# A nanobody against acyl carrier protein

The target is a bacterial acyl carrier protein: MSDLKYELKKLIIEECEKDCKIEDIKDDEPLFGPDSVLELDSMDALQISMAIHKKYGLKTTDSKELRKIMESINTMEEYLRNNA

The starting binder is a nanobody (VHH): EVQLVESGGGVVQPGGSLRLSCAASGFTSNKYANYWYRQAAGIERELIAYIFHNGKTDYVDSVKGRFTISRDNSENTMYLQMNSLRAEDTGLYYCARLDVEKFFSPDDDGGAFHWGQGTLVTVSS

Folding the sequences together gives this model.
């Protein structure tokens, strides 16, 4: 099974040291912000973005673009499949 | 006003070493990431190393083991120690800094990410 979404969820859990299961992360839920299930903060987002940059070659440093890419697992996967 | 100023670039023979410095001023957030990027002629800027305010560091594979990022005790100056330099390390080296809190502000107009002017490193025999 192609599992870029699975790998992204695994990366988030590992980088941010969360105690949740991969299955607890929904594909379309917001990853960040006050209503997000994981309650990732801005430091978590930075750690995730750098891990993705290193592993998959994320090429932007524009903060607005990065926020849009990282809104959910779905948006991250869509970006990586279109730009990797 | 916020500034990043690189220094320490120069001409060096293959196998040589250089130490780059990046002086940061005017930043008020204690949550940040500092980066080194480089840009060779005709190529996009590439990330080479970073250090977060909590001290976490990492490197791209092409420089791992040869380059070391560090900072002074005040955390206002960041360094890149470059050893075993190769011709392909030639390029313009930029430091950058991201204000983490501003980066995730919905009102941010792209002002969370700041770049220095670059310092030139030339590796040639």
């Amino acid at each position: 099974m192609s599992d870029l979404k699975y790998e992204l969820k695994k990366l988030i859990i590992e980088e941010c040291e969360k105690d949740c299961k991969i299955e607890d992360i929904k594909d379309d839920e917001p990853l960040f912000g006050p209503d997000s299930v994981l309650e990732l903060d801005s430091m978590d987002a930075l750690q995730i973005s750098m891990a993705i940059h290193k592993k998959y070659g994320l090429k932007t440093t524009d903060s607005k673009e990065l926020r849009k890419i990282m809104e959910s697992i779905n948006t991250m996967e869509e970006y990586l499949r279109n730009n990797a | 006003e916020v500034q990043l100023v690189e220094s320490g670039g120069g001409v060096v023979q293959p196998g040589g070493s250089l130490r780059l410095s990046c002086a940061a001023s005017g930043f008020t957030s204690n949550k940040y990431a500092n980066y080194w990027y480089r840009q060779a002629a005709g190529i996009e800027r590439e990330l080479i190393a970073y250090i977060f305010h909590n001290g976490k560091t990492d490197y791209v594979d092409s420089v791992k083991g040869r380059f070391t990022i560090s900072r002074d005790n005040s955390e206002n100056t960041m360094y890149l120690q470059m050893n075993s330099l190769r011709a392909e390390d030639t390029g313009l080296y930029y430091c950058a800094r991201l204000d983490v809190e501003k980066f995730f502000s919905p009102d941010d107009d792209g002002g969370a990410f700041h770049w220095g002017q670059g310092t030139l490193v030339t590796v040639s025999s």

The site is mostly helical. There the target presents nonpolar residues such as Met43, Ala45, Leu46, Met50 and Leu66, alongside polar and charged ones such as Glu17, Ser42, Gln47, Lys54, Ser63 and Arg67. Numbering is sequential along each chain and follows no antibody scheme.

All structures, and all judgments of whether a change helps, harms or preserves binding, are computed rather than measured. Each design changes one binder residue in the parent sequence, meaning the best sequence so far.

## The CDR2 and CDR3 loops

The first design changes Phe104 to Tyr in CDR3. The starting binder has no reliable pose, so the old contacts are unknown. The predicted interaction with the target is essentially unaffected. The pose stays uncertain with the added hydroxyl, and Phe104 remains.

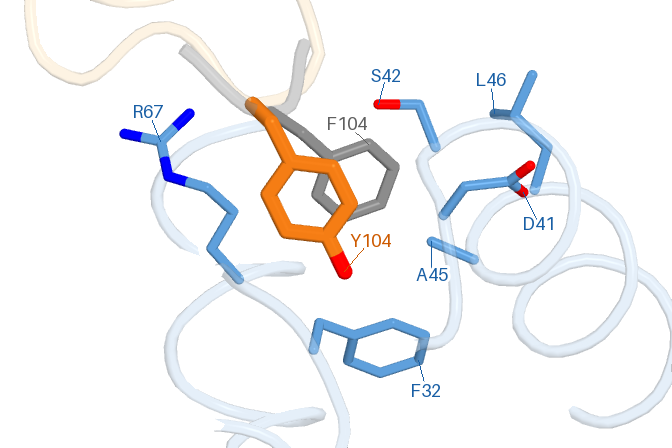
Phe104 to Tyr near target Ser42, Ala45 and Arg67, with the old side chain gray, the new one orange and target residues blue. In every panel, a dashed line is a polar contact in that particular model; the text counts only contacts that most of the models share.

The contacts of binder Phe52, in CDR2, are likewise unknown. Consider Phe52 to Asn, which is predicted to worsen binding. Losing a large nonpolar surface may be the cause, though there is no dependable structure to show it.

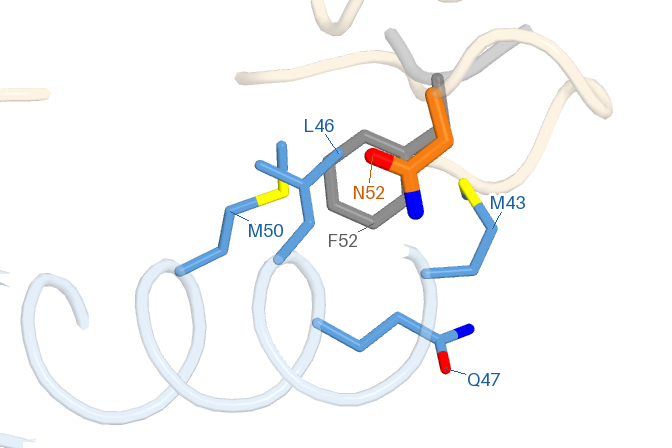
Phe52 to Asn, with target Met43, Leu46, Gln47 and Met50.

Next door, His53 to Ser replaces another residue with no assignable contacts. Its predicted effect, relative to the parent sequence, is to improve binding. The binder now takes a credible pose in which Ser53 only grazes target Met43. So faint a contact explains little, although a smaller side chain may let the loop settle. Ser53 is carried forward.

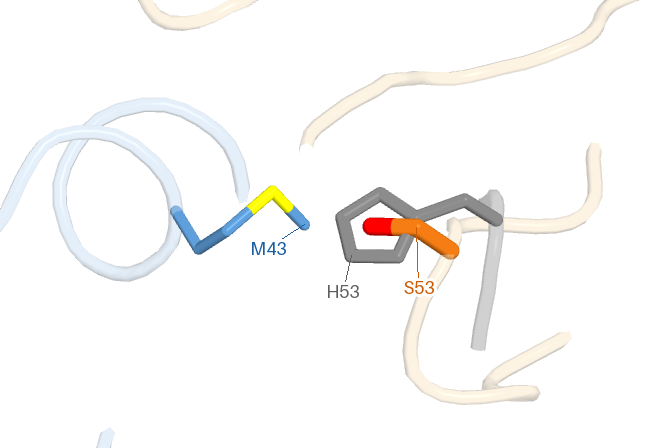
His53 to Ser, with target Met43.

Pro106 to Ser alters a CDR3 residue that makes no consistent target contact. The model expects binding to hold. Ser106 brushes target Arg67, which also gains a hydrogen bond to the backbone of binder Phe104. These additions appear to matter little, and Pro106 stays.

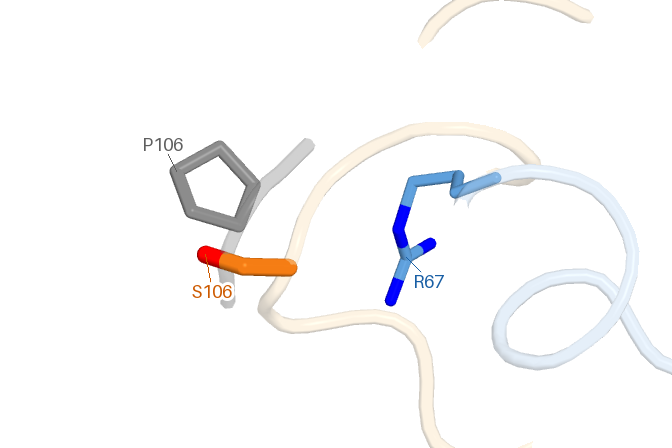
Pro106 to Ser, with target Arg67.

Phe104 to Trp enlarges a ring that rests against target Ser42 and Ala45. Compared with the parent sequence, this design ranks higher for predicted binding. Trp104 keeps both contacts, reaches target Leu66, Arg67 and Met70, and hydrogen-bonds to the Ser42 backbone. The broader indole probably covers more nonpolar surface, outweighing a lost contact between binder Phe52 and target Met50. Trp104 joins the parent sequence.

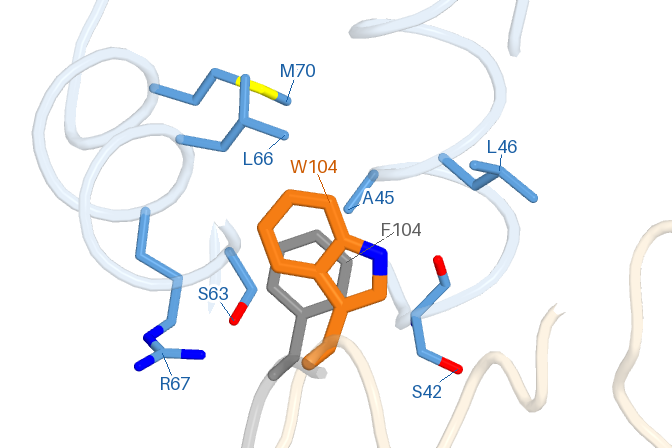
Phe104 to Trp, with target Ser42, Ala45, Leu66, Arg67 and Met70.

Lys56 to Asn shortens a CDR2 side chain that skims target Glu15, Glu17 and Gln47. The computed outcome is no real change in engagement. Asn56 retains only a light touch on Gln47, suggesting that the charge contributes little here. Lys56 stays.

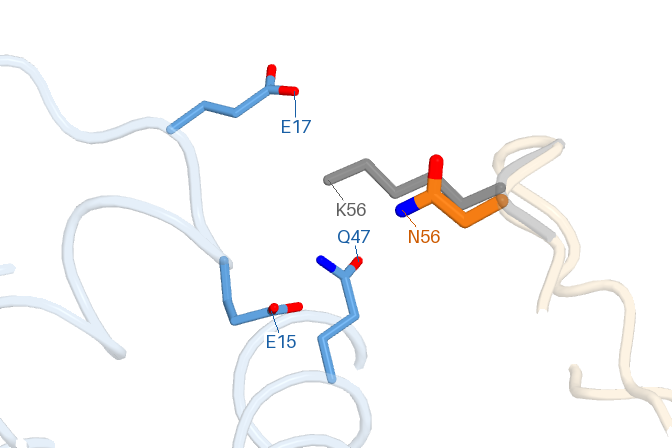
Lys56 to Asn, with target Glu15, Glu17 and Gln47.

Tyr50 to Arg replaces a CDR2 ring lying against target Met50. The predicted interaction suffers badly, and the binder can no longer be placed with confidence. A flexible, charged side chain is probably a poor partner for methionine, since burying a charge strips it of water.

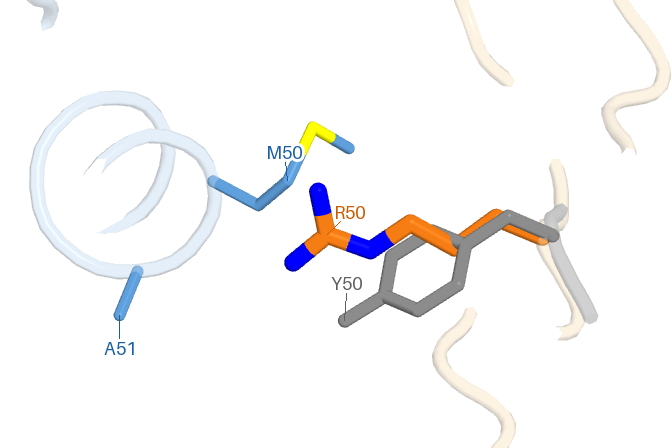
Tyr50 to Arg, laid onto the earlier design's pose, with target Met50 and Ala51.

Binder Trp104 spans target Ser42, Ala45, Leu66, Arg67 and Met70. Consider Trp104 to Ser, which is expected to worsen binding. Ser104 makes only a hydrogen bond to target Ser42, and binder Lys31, Asn54 and Glu101 lose contacts too. In the binder's framework, Glu44 gains a salt bridge with target Lys59, and Leu47 meets target Met50 and His53. These gains apparently cannot replace the indole's packing.

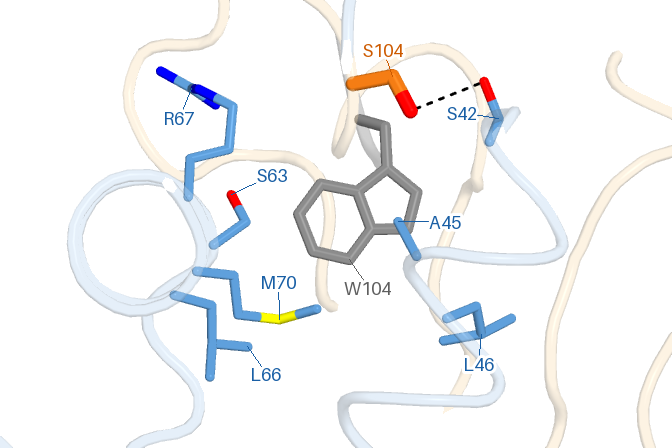
Trp104 to Ser, with target Ser42, Ala45, Leu66, Arg67 and Met70.

## CDR2 and the target helix from Met43 to Lys54

Asp58 to Gln removes the charge from a residue that forms a salt bridge with target Lys54. This does essentially nothing to predicted binding. Gln58 hydrogen-bonds to the same lysine, so a neutral polar partner seems sufficient. Binder Phe52 regains target Met50, while binder Asn54 loses its hydrogen bond to target Gln47. Asp58 stays.

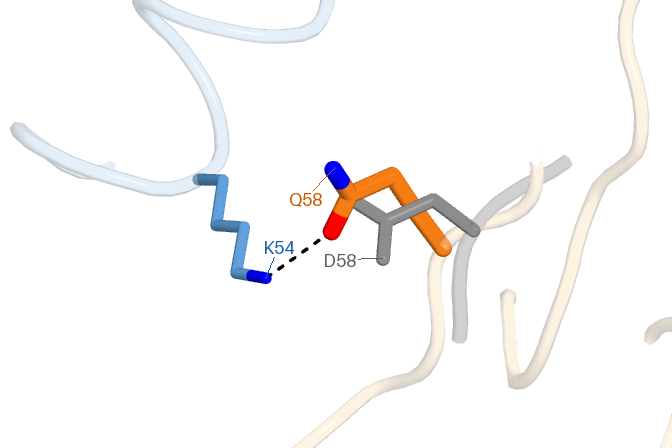
Asp58 to Gln, with target Lys54.

Phe52 to Leu replaces a ring nestled against target Met43, Leu46 and Gln47. The model expects binding to stay level. Leu52 keeps the Met43 and Gln47 contacts, which suggests that a nonpolar side chain can serve without being aromatic. The parent sequence keeps Phe52.

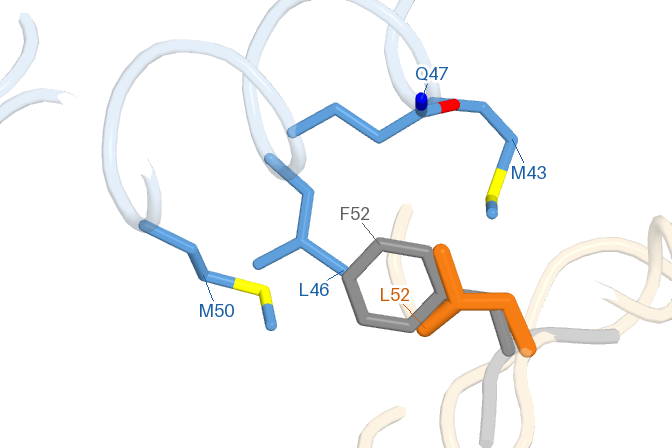
Phe52 to Leu, with target Met43, Leu46, Gln47 and Met50.

Tyr59 to Trp enlarges a residue with no lasting target contact. The design ranks about equally with the parent sequence for predicted binding. Trp59 just reaches target Lys54. Binder Lys64 moves away from that like charge, and binder Glu101 loses its hydrogen bond to target Ser42. The position seems too peripheral for bulk to help, and Tyr59 stays.

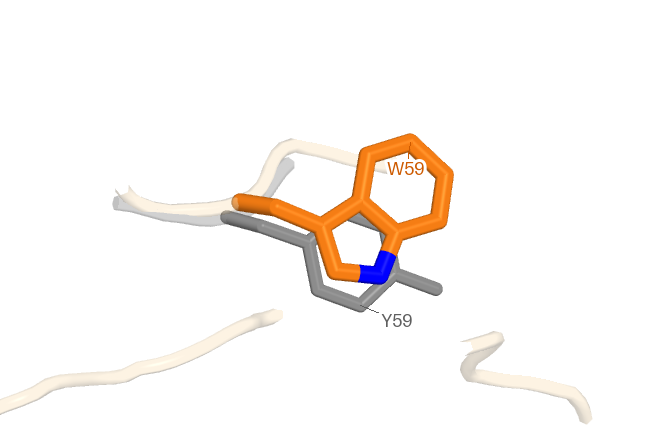
Tyr59 to Trp, with no target residue close enough to be drawn.

Phe52 to Gln puts an amide where the ring meets target Met43, Leu46 and Gln47. The predicted outcome is a large loss of engagement, and no reliable pose remains. Since Leu is tolerated while Asn and Gln are not, this patch probably needs hydrophobic cover.

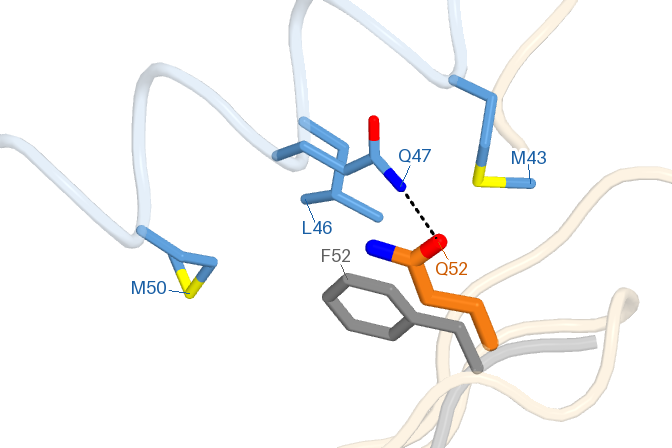
Phe52 to Gln, with target Met43, Leu46, Gln47 and Met50.

## Around target Ser63 and Gln47

Phe103 to Trp enlarges a CDR3 ring that contacts target Thr61, Ser63 and Leu66, while its backbone hydrogen-bonds to Ser63. The predicted interaction benefits greatly. Trp103 keeps the Ser63 and Leu66 interactions, extends to target Ala45 and Leu46, and hydrogen-bonds to the Thr61 backbone. The indole's size and its NH donor probably both contribute.

Binder Trp104 also gains contact with target Phe32 and Ser63, though it loses its hydrogen bond to target Ser42, and binder Asp108 loses one to target Ser63. Trp103 is carried forward.

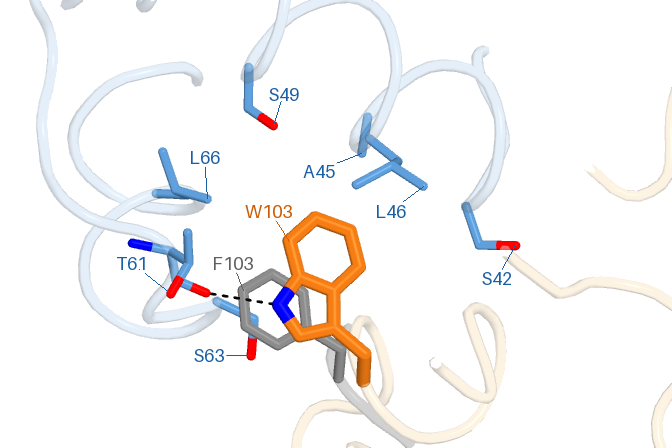
Phe103 to Trp, with target Ala45, Leu46, Thr61, Ser63 and Leu66.

Trp104 to Met replaces a ring that now touches target Phe32, Ser42, Ala45, Ser63, Leu66, Arg67 and Met70. This change is predicted to worsen binding sharply. Of those partners Met104 keeps only Ser42, Ala45 and Arg67, and salt bridges from binder Lys31 and Lys56 to target Asp41 and Glu17 disappear. Hydrophobicity alone seems insufficient without the broad, rigid indole.

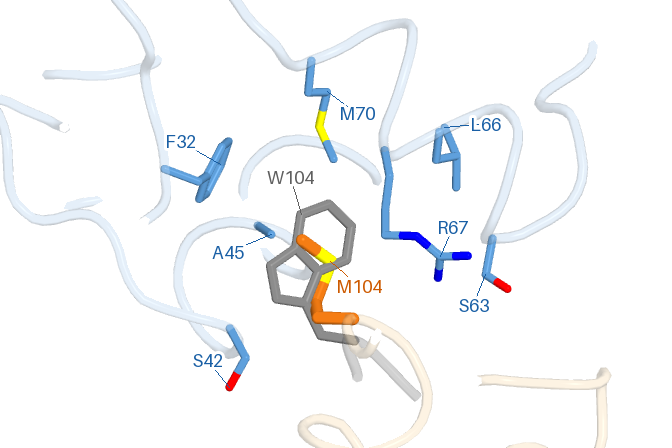
Trp104 to Met, with target Phe32, Ser42, Ala45, Leu66, Arg67 and Met70.

Pro106 to Ser returns in the current parent sequence, where the proline lightly touches target Lys64 and Arg67. Its effect on predicted binding is again negligible. Ser106 grazes target Ser63 and Arg67. Nearby shifts may cancel: binder Asp107 pairs with target Arg67, and binder Asp109 hydrogen-bonds to the target Ser63 backbone but nears the like charge of target Asp62, while binder Trp104 leaves Ser63. Pro106 stays.

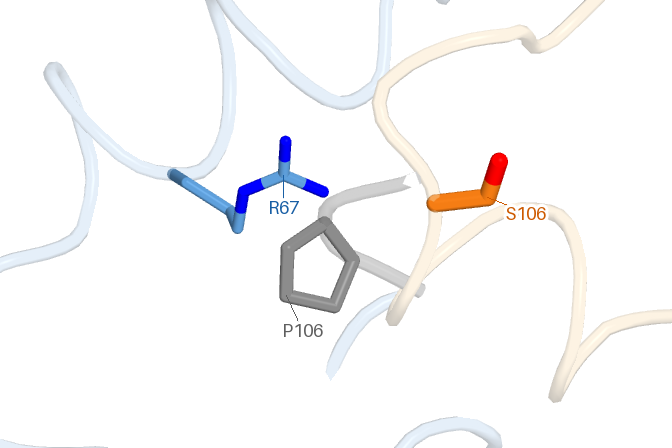
Pro106 to Ser, with target Arg67.

Lys56 to Arg alters a CDR2 residue that now forms a salt bridge with target Glu17 and hydrogen-bonds to target Gln47 and the Glu15 backbone. The model expects binding to hold. Arg56 trades these for a salt bridge with Glu15, apparently an even exchange, and Lys56 stays.

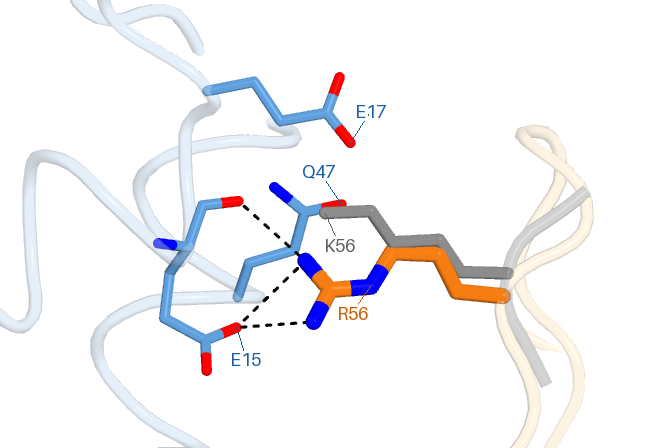
Lys56 to Arg, with target Glu15, Glu17 and Gln47.

Trp103 to Tyr shrinks the ring that covers target Ala45, Leu46, Ser63 and Leu66 and bonds to the Thr61 backbone. Against the parent sequence, this design ranks far lower for predicted binding. Tyr103 merely brushes Ser63. The interface rearranges, with binder Pro106 meeting target Met50 and binder Lys56 and Glu101 losing hydrogen bonds. Tyrosine probably matches neither the indole's shape nor the position of its donor.

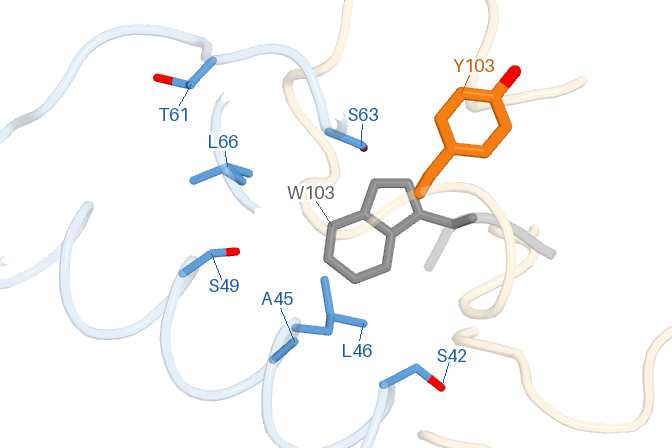
Trp103 to Tyr, with target Ala45, Leu46, Thr61, Ser63 and Leu66.

Phe52 to Tyr adds a hydroxyl to the ring lying across target Met43, Leu46, Gln47 and Met50. The computed outcome is no appreciable change in engagement. Tyr52 keeps all but Met50, which binder Tyr50 also loses. The ring likely preserves enough hydrophobic cover, and Phe52 stays.

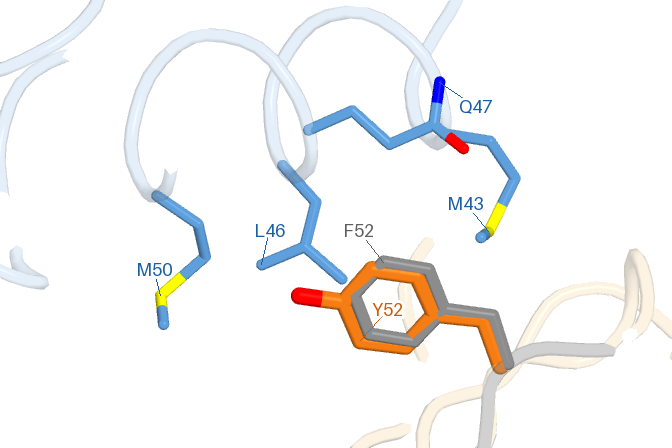
Phe52 to Tyr, with target Met43, Leu46, Gln47 and Met50.

## The whole interface

The best design combines His53 to Ser, Phe103 to Trp and Phe104 to Trp: EVQLVESGGGVVQPGGSLRLSCAASGFTSNKYANYWYRQAAGIERELIAYIFSNGKTDYVDSVKGRFTISRDNSENTMYLQMNSLRAEDTGLYYCARLDVEKWWSPDDDGGAFHWGQGTLVTVSS

Its predicted binding is far better than that of the starting binder, and its interface is modelled with moderate confidence.

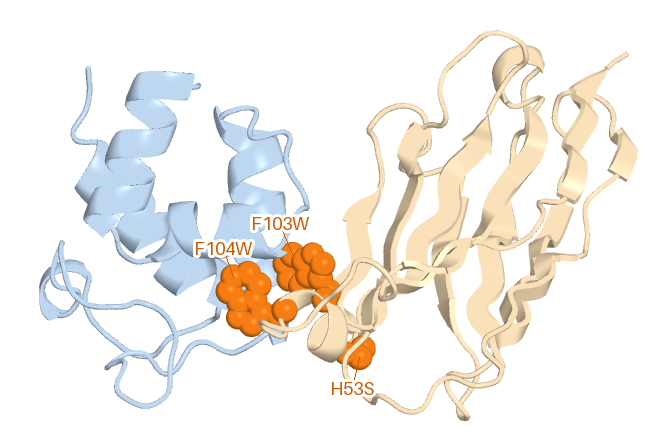
The final complex, with the target pale blue, the binder pale orange and the changed side chains Ser53, Trp103 and Trp104 as orange spheres.

The predictions favor tryptophan at binder positions 103 and 104, covering the target surface around Ala45 and Leu66, with Trp103 also bonding to the target backbone. In CDR2 they favor Tyr50 against target Met50, a side chain with a sizeable nonpolar surface (Phe, Leu or Tyr) at 52, and the small Ser over His at 53.

Around this core, binder Lys31, Lys56 and Asp58 pair with target Asp41, Glu17 and Lys54, although the changes tried at 56 and 58, like those at 59 and 106, leave predicted binding about the same. The predictions argue against Arg at 50, Asn or Gln at 52, and smaller side chains in place of either tryptophan.